Side-chain substitutions in a minibinder against an Hpt domain

The starting design is a 70-residue minibinder that lays two helices against a largely helical surface of its target, an Hpt domain-containing protein from Flammeovirgaceae. All structures and effects described here are computed predictions, untested by experiment.

Target sequence: MNLTSNITNFYYLSEFSENDIGFMREMVEVFIKETPRELQKLQFALSKRDWKTIGSIAHSLKTSVRLMGMKDLHMEIEELEISGKSEKDVKSIPERTEKIIKICEEAIAELKEKKKYL

Starting design: VKKFAFSNKESMKRLFRLLMFALFPLTRRRDDADDDDDDDDDPFDDDEELYGEIRNELLDMLEELLDEFD

Backbone model:
Amino acid sequence: MNLTSNITNFYYLSEFSENDIGFMREMVEVFIKETPRELQKLQFALSKRDWKTIGSIAHSLKTSVRLMGMKDLHMEIEELEISGKSEKDVKSIPERTEKIIKICEEAIAELKEKKKYL
Amino acid sequence: VKKFAFSNKESMKRLFRLLMFALFPLTRRRDDADDDDDDDDDPFDDDEELYGEIRNELLDMLEELLDEFD
Repeated sequence: MNLTSNITNFYYLSEFSENDIGFMREMVEVFIKETPRELQKLQFALSKRDWKTIGSIAHSLKTSVRLMGMKDLHMEIEELEISGKSEKDVKSIPERTEKIIKICEEAIAELKEKKKYL
Repeated sequence: VKKFAFSNKESMKRLFRLLMFALFPLTRRRDDADDDDDDDDDPFDDDEELYGEIRNELLDMLEELLDEFD
């Protein structure tokens, strides 16, 4: 990971909040609270080689990361979703899943810090 | 063109807030769930698959909204 990289941004949240900082903070707090649970479900599904469940979890996860401004990660998660649901290219799924988990964990840490300045 | 973009943007903001209000209760119910003991006293806990389907549909609507916003 590039520690100087700013992987999240508030582009969508600021546009849709109409300067309601409380609403923005709440959406960030939901991401911080819920995403670790989704990542645990993703790791469990991977351990079971349950490709369809990985695809299902990716479906919901991609929107959450997109709202936090992570367009590149959104594309990667969408590819994981397609692979999981179609059960195509399954040999690549473990590596893609682990990469997505790592980036999401870094995003959570970044957002915990950014939240202090909302 | 500008009037259309402005009106569309305001409609998108209203839909976004509506989707978040709908998604927020569904998220909280999952957050309160404990795998150790599914309590049958709460009828919403008995229908996890339906909540998942509704949540996914709301997420699809949100993705479409963001696509139109971009």

Residues belong to the binder unless marked as the target's. On helix 1, F16 and M20 cover a hydrophobic patch formed by target F16, F23, M27 and L67. Helix 2 brings L66 and F69 against target Y12 and F16, while E63, D67 and the terminal D70 form salt bridges with target R66. Each mutant is compared with the parent sequence, the best design up to that point.

1. R17→V replaces an arginine that pairs with target D20, hydrogen-bonds to the backbone of target S17 and rests on target F23. The substitution is predicted to be tolerated, and the parent sequence stays. Valine finds no stable partner, but M20 now reaches target L67 and L65 reaches target F16, which may compensate.

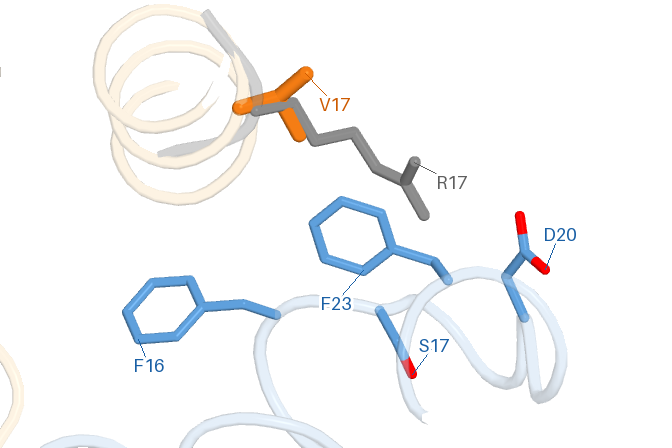
R17→V near target F16, S17, D20 and F23, with the old side chain gray, the new one orange and target residues blue. Only one of the repeated predictions is pictured each time, with dashes for its possible hydrogen bonds; the discussion ignores those that don't recur across predictions.

2. D31→S + N56→D alters an aspartate that pairs with target K33 but lies near the like-charged target E34, and an asparagine against target H59. Predicted affinity is about the same, so neither is kept. S31 hydrogen-bonds to target E34, and D56 stays on target H59. Losing an attraction and a repulsion together may be an even trade.

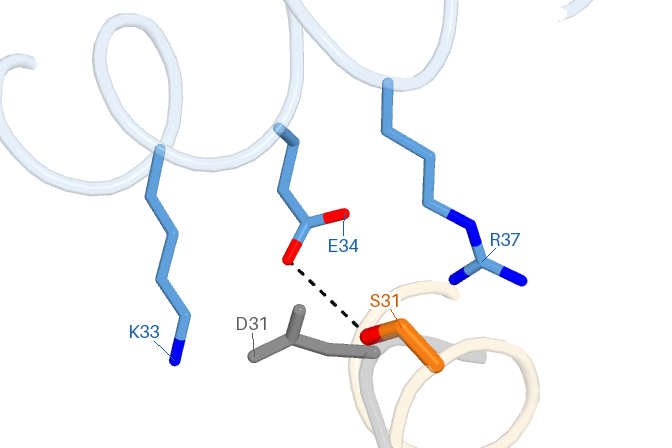
D31→S beside target K33, E34 and R37.

3. In F21→N + F24→I + D31→S + G52→D, the old F24 lies on target E26 and V30, D31 sits by target K33 and E34, and F21 and G52 have no lasting contacts. The result is a large predicted gain, and this becomes the parent sequence. N21 grazes target F23, I24 keeps the same partners, S31 makes a backbone hydrogen bond with target R37, and D52 pairs with target K41. Better charge matching may contribute, but no single substitution can be credited.

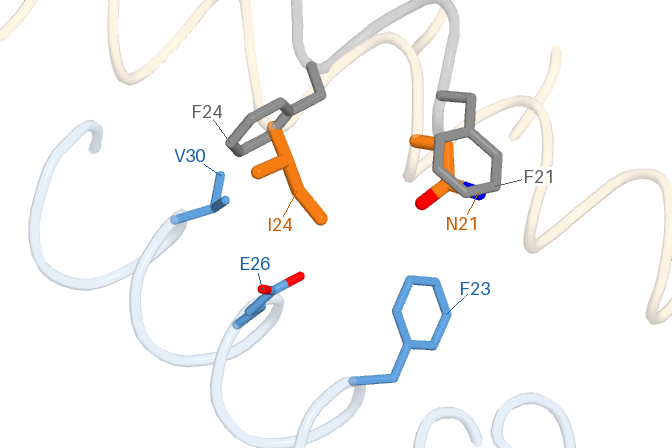
F24→I and F21→N with target F23, E26 and V30.

4. R55→K exchanges basic residues at a helix 2 position that pairs with target E38, close to target K41. This is predicted to weaken binding and is dropped. Lysine bridges target E34 and E38 but lies near the positive target R37 and K41. The binder also shifts, and its F16 leaves target F16 and L67, a rearrangement that may cost more than the added salt bridge returns.

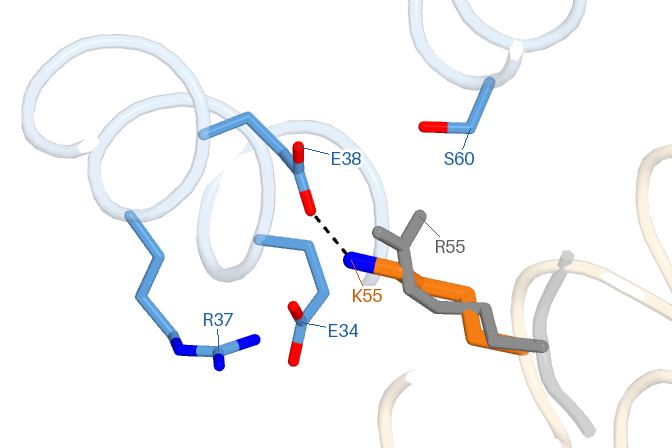
R55→K among target E34, R37, E38 and S60.

5. R28→D + P43→D + I54→T + R55→K changes an arginine that brushes target E26, two residues without stable contacts, and the partner of target E38. Predicted affinity is lower, and the parent sequence stands. D28 pairs with target K33, and K55 with target E34 instead of E38. R55→K is a plausible cause, given its effect alone on this parent.

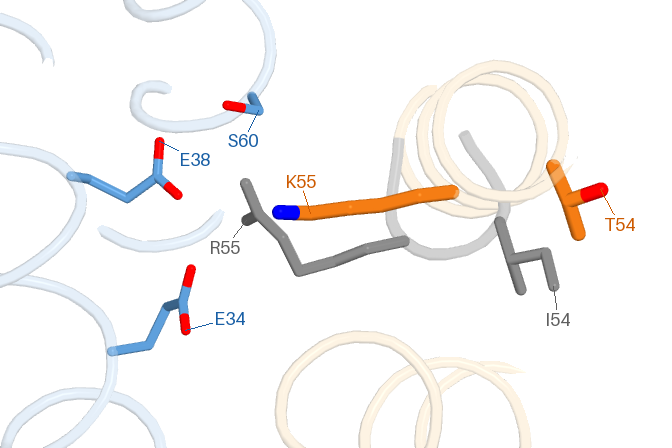
R55→K and I54→T with target E34, E38 and S60.

6. K13→S + L66→Y replaces a lysine lying along target F16 and E18, and a leucine nestled among target Y12, F16, R66 and L67. The pair is predicted to be severely damaging and is discarded. S13 hydrogen-bonds to the backbone of target F16, and Y66 to that of target T63 and L67, yet helix 1 loses some packing on target F23 and M27. The bulkier tyrosine may disturb the fit, though shortening K13 could matter as much.

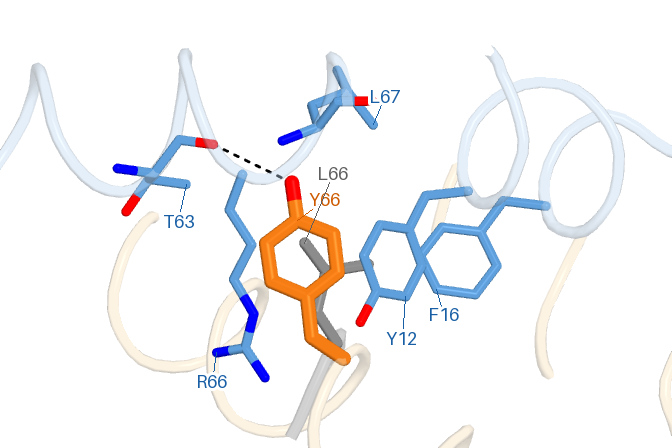
L66→Y among target Y12, F16, T63, R66 and L67.

7. R17→V + M20→G removes the arginine at target S17, D20 and F23, and the methionine on target F23 and M27. Together they are predicted to strengthen binding, and both are carried forward. G20 makes only glancing contact, but V17 and N21 meet target F23, I24 reaches target M27, and F16 trades target M27 for L13. Smaller side chains may let the helix settle better. R17→V was neutral on a different parent, so the role of glycine is not isolated.

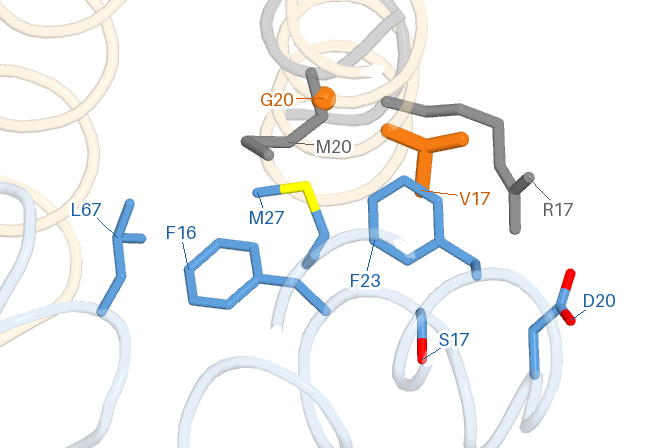
R17→V and M20→G facing target F16, S17, D20, F23, M27 and L67.

8. P25→A replaces a helix 1 proline that has no regular contact with the target. It is predicted to be advantageous and joins the parent sequence. Alanine has no partner either, but V17 now touches target S17 and E48 pairs with target K41. Proline lacks the amide hydrogen needed for helical hydrogen bonding, so a more regular helix may position other residues better.

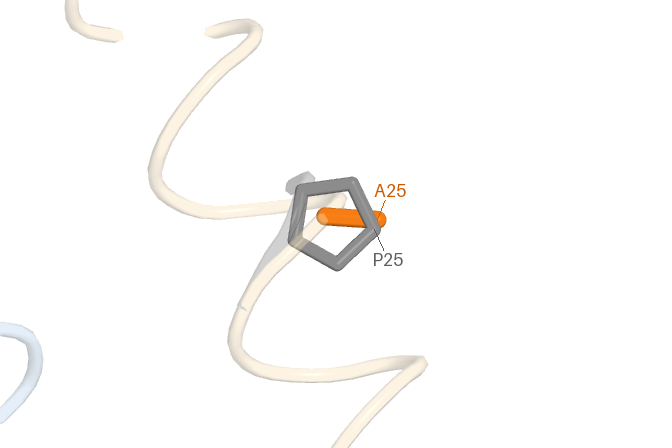
P25→A, with no target residue near enough to draw.

9. T27→V swaps a hydroxyl for a methyl group against target V30, K33 and E34. Predicted binding is essentially unchanged, and threonine stays. Valine touches the same residues, suggesting that the hydroxyl is dispensable.

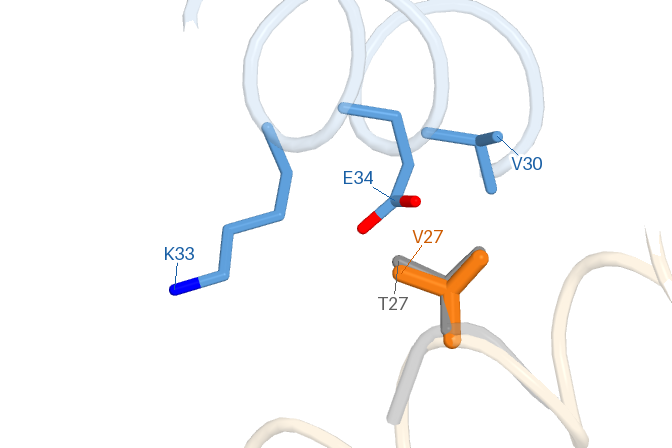
T27→V against target V30, K33 and E34.

10. F16→H + R30→V changes the ring that sits among target L13, F16, F23 and L67, and an arginine paired with target E34 near target R37. The mutant shows a predicted loss and is set aside. H16 retains only target F16 and F23, and V30 has no stable contact. A smaller, more polar ring probably suits this hydrophobic patch less well, although the missing salt bridge may also count.

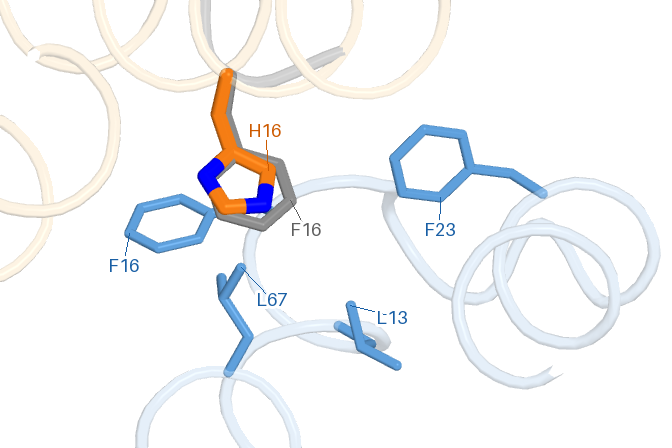
F16→H with target L13, F16, F23 and L67.

11. F16→K + R28→M + L59→Q + F69→Y alters that same ring, an arginine paired with target E26, a leucine on target S60 and T63, and a phenylalanine on target Y11, Y12, E15 and F16. Predicted affinity is far lower, and none is kept. K16 touches only target F16, M28 moves to target E29, Q59 holds target T63, and Y69 disengages. Lost hydrophobic packing on both helices is the likely reason, though the cost cannot be apportioned.

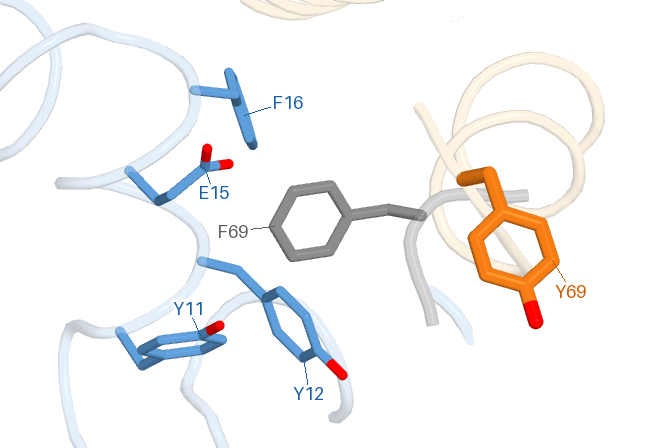
F69→Y with target Y11, Y12, E15 and F16.

12. F16→S + L23→A + E48→D + R55→A shortens the ring on the hydrophobic patch, a leucine on target V30, a glutamate paired with target R37 and K41, and an arginine engaging target E34, E38 and S64. The predicted loss is large, and the parent sequence remains. The mutant cannot be placed reliably on the target, so its contacts are unknown. Presumably too many supports are removed at once.

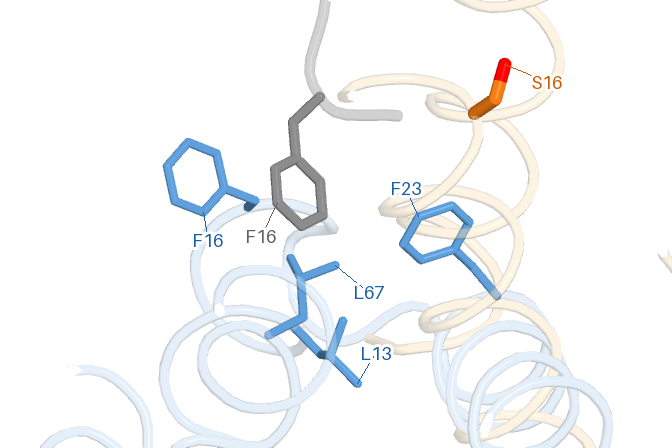
F16→S laid onto the parent's pose, with target L13, F16, F23 and L67.

13. T27→V + I54→T changes the threonine on target V30, K33 and E34, plus an isoleucine with no stable partner. The pair is predicted to be neutral and is not adopted. V27 preserves the local packing and T54 stays unengaged, while the bonds from R30 to target E34 and from R55 to target S64 disappear without evident cost.

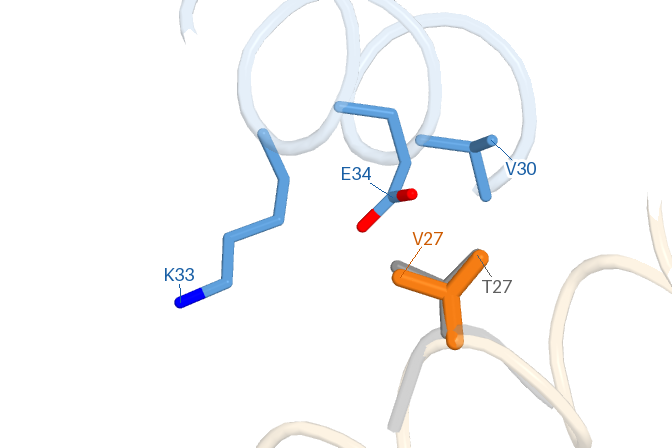
T27→V beside target V30, K33 and E34.

14. R55→K recurs, now where arginine contacts target E34, E38 and S64, near target R37. Here it is predicted to be tolerated, though arginine is retained. Lysine forms salt bridges with target E34 and E38, which may offset the lost hydrogen bond to target S64. The contrast with mutant 4 suggests that the effect depends on the surrounding sequence and pose.

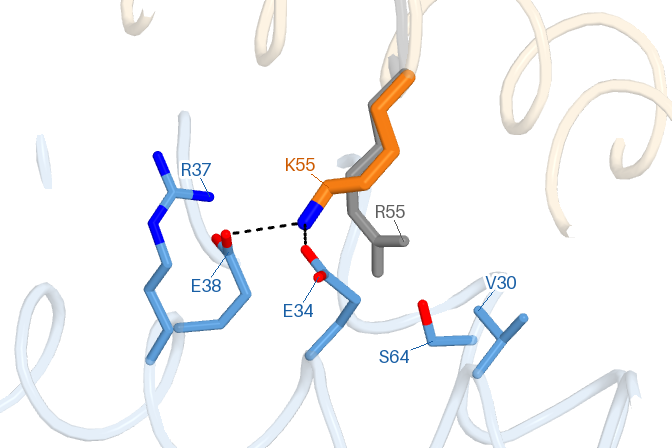
R55→K with target V30, E34, R37, E38 and S64.

15. T27→V + D34→A + D42→P + E48→L covers the same threonine, two aspartates without lasting contacts, and the glutamate paired with target R37 and K41. Predicted affinity hardly moves, leaving the parent sequence in place. V27 keeps its neighbours and L48 leans on target R37, so the salt bridges of E48 appear replaceable.

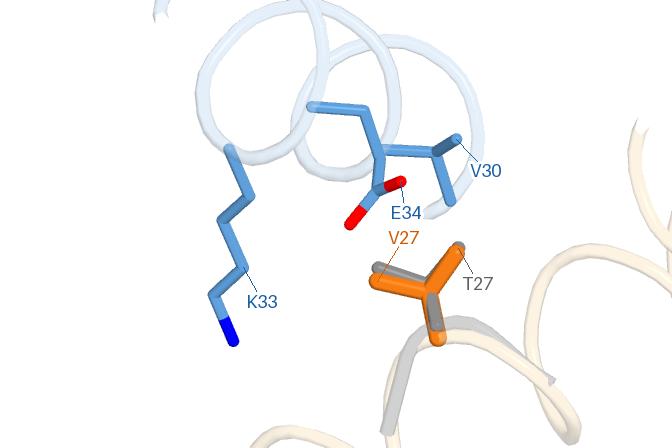
T27→V and the surrounding target V30, K33 and E34.

16. R14→D + A33→V changes two helix 1 residues that do not regularly touch the target. There is no clear predicted gain or loss, and neither is kept. The new side chains also stay unengaged, which probably explains why even a charge reversal is accepted.

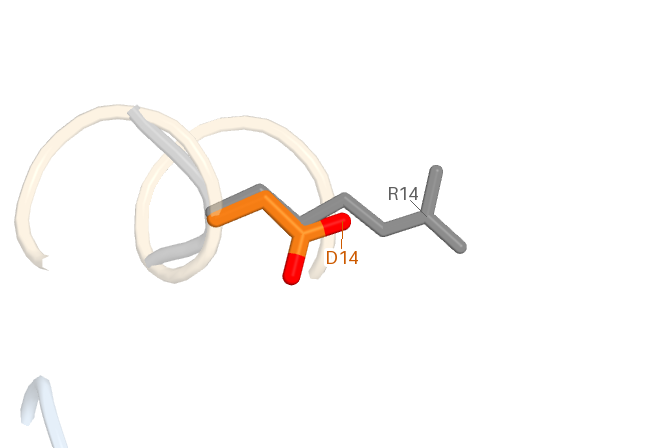
R14→D, with no target residue within drawing range.

17. K3→P replaces a loop lysine that has no consistent target partner. Modelled binding is similar, and the parent sequence is unchanged. Proline makes no stable contact either, and in a loop it presumably has no helix to disrupt.

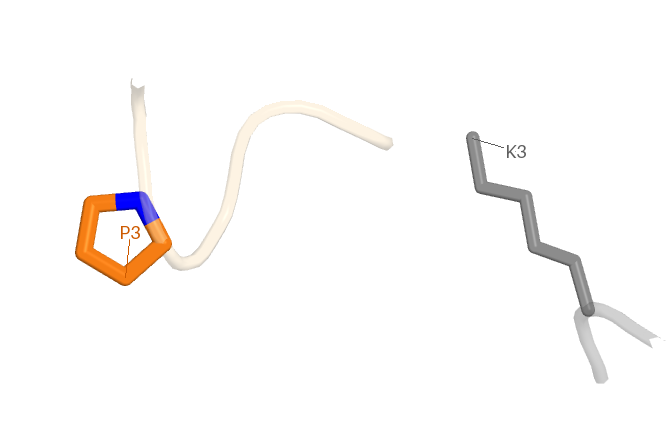
K3→P with the old binder laid onto the new pose and no target residue close enough to show.

18. R28→K + E53→N alters the arginine paired with target E26 and a glutamate without a partner. The combination is predicted to be tolerated but is not carried forward. K28 keeps the salt bridge and N53 remains free, suggesting that either basic residue serves at position 28.

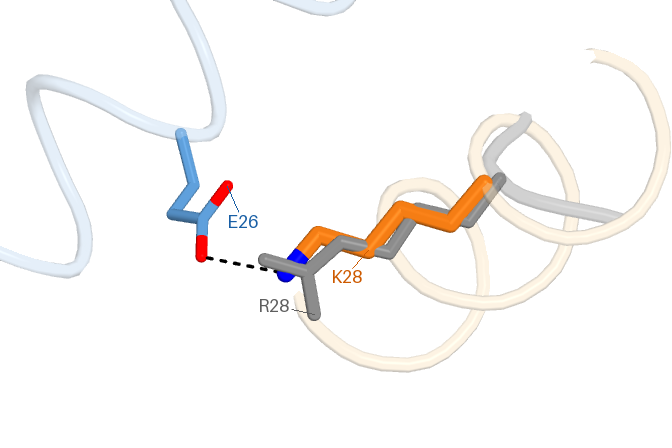
R28→K beside target E26.

19. T27→L enlarges the side chain resting on target V30, K33 and E34. Predicted affinity stays about level, so threonine remains. Leucine keeps those partners while L23 and I24 lose target V30, so the extra bulk may simply redistribute packing.

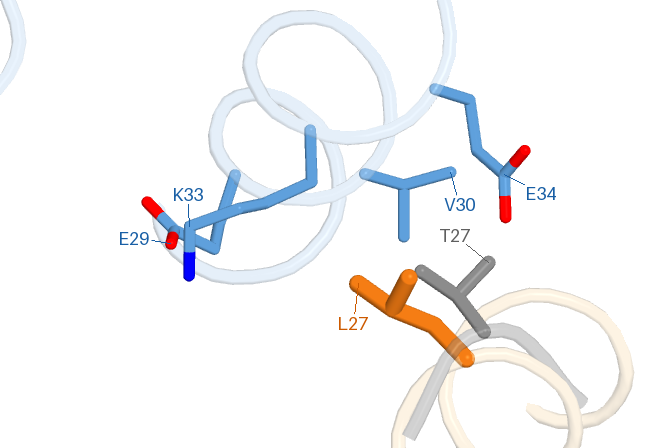
T27→L with target E29, V30, K33 and E34.

The best design overall is mutant 8, which carries R17→V + M20→G + F21→N + F24→I + P25→A + D31→S + G52→D. Its interface is modelled with confidence, and it represents a large predicted gain over the start.

Final design: VKKFAFSNKESMKRLFVLLGNALIALTRRRSDADDDDDDDDDPFDDDEELYDEIRNELLDMLEELLDEFD

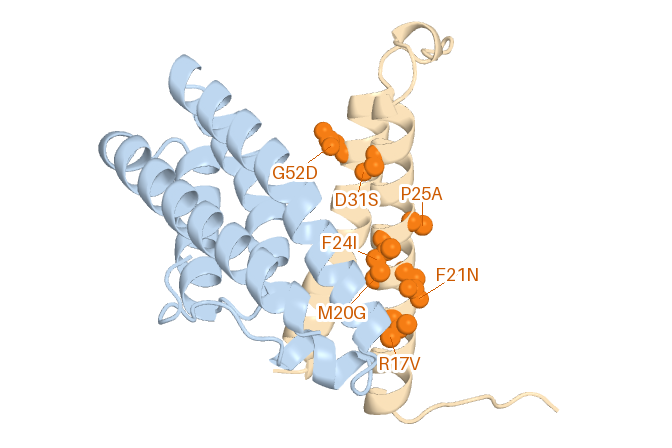
The whole final complex, with the target pale blue, the binder pale orange and side chains that differ from the start as orange spheres.

Against this target, the predictions favor hydrophobic anchors: F16 on target L13, F16, F23 and L67, with L66 and F69 around target Y12 and F16. Every mutant altering these anchors is a predicted loss, although each also carries other substitutions. Along target F23, M27 and V30, the favored set is the more compact V17, G20, N21 and I24, with alanine at position 25. Position 27 accepts threonine, valine or leucine.

Around this core, the favored design matches charges. Acidic D52 faces target R37 and K41, basic R55 faces target E34 and E38, and a basic residue at 28 meets target E26. E63, D67 and D70 surround target R66, though their contribution is never probed. The predictions argue against polar or charged residues at 16, a proline at 25, the K13→S + L66→Y pair, and cutting back F16, L23, E48 and R55 together.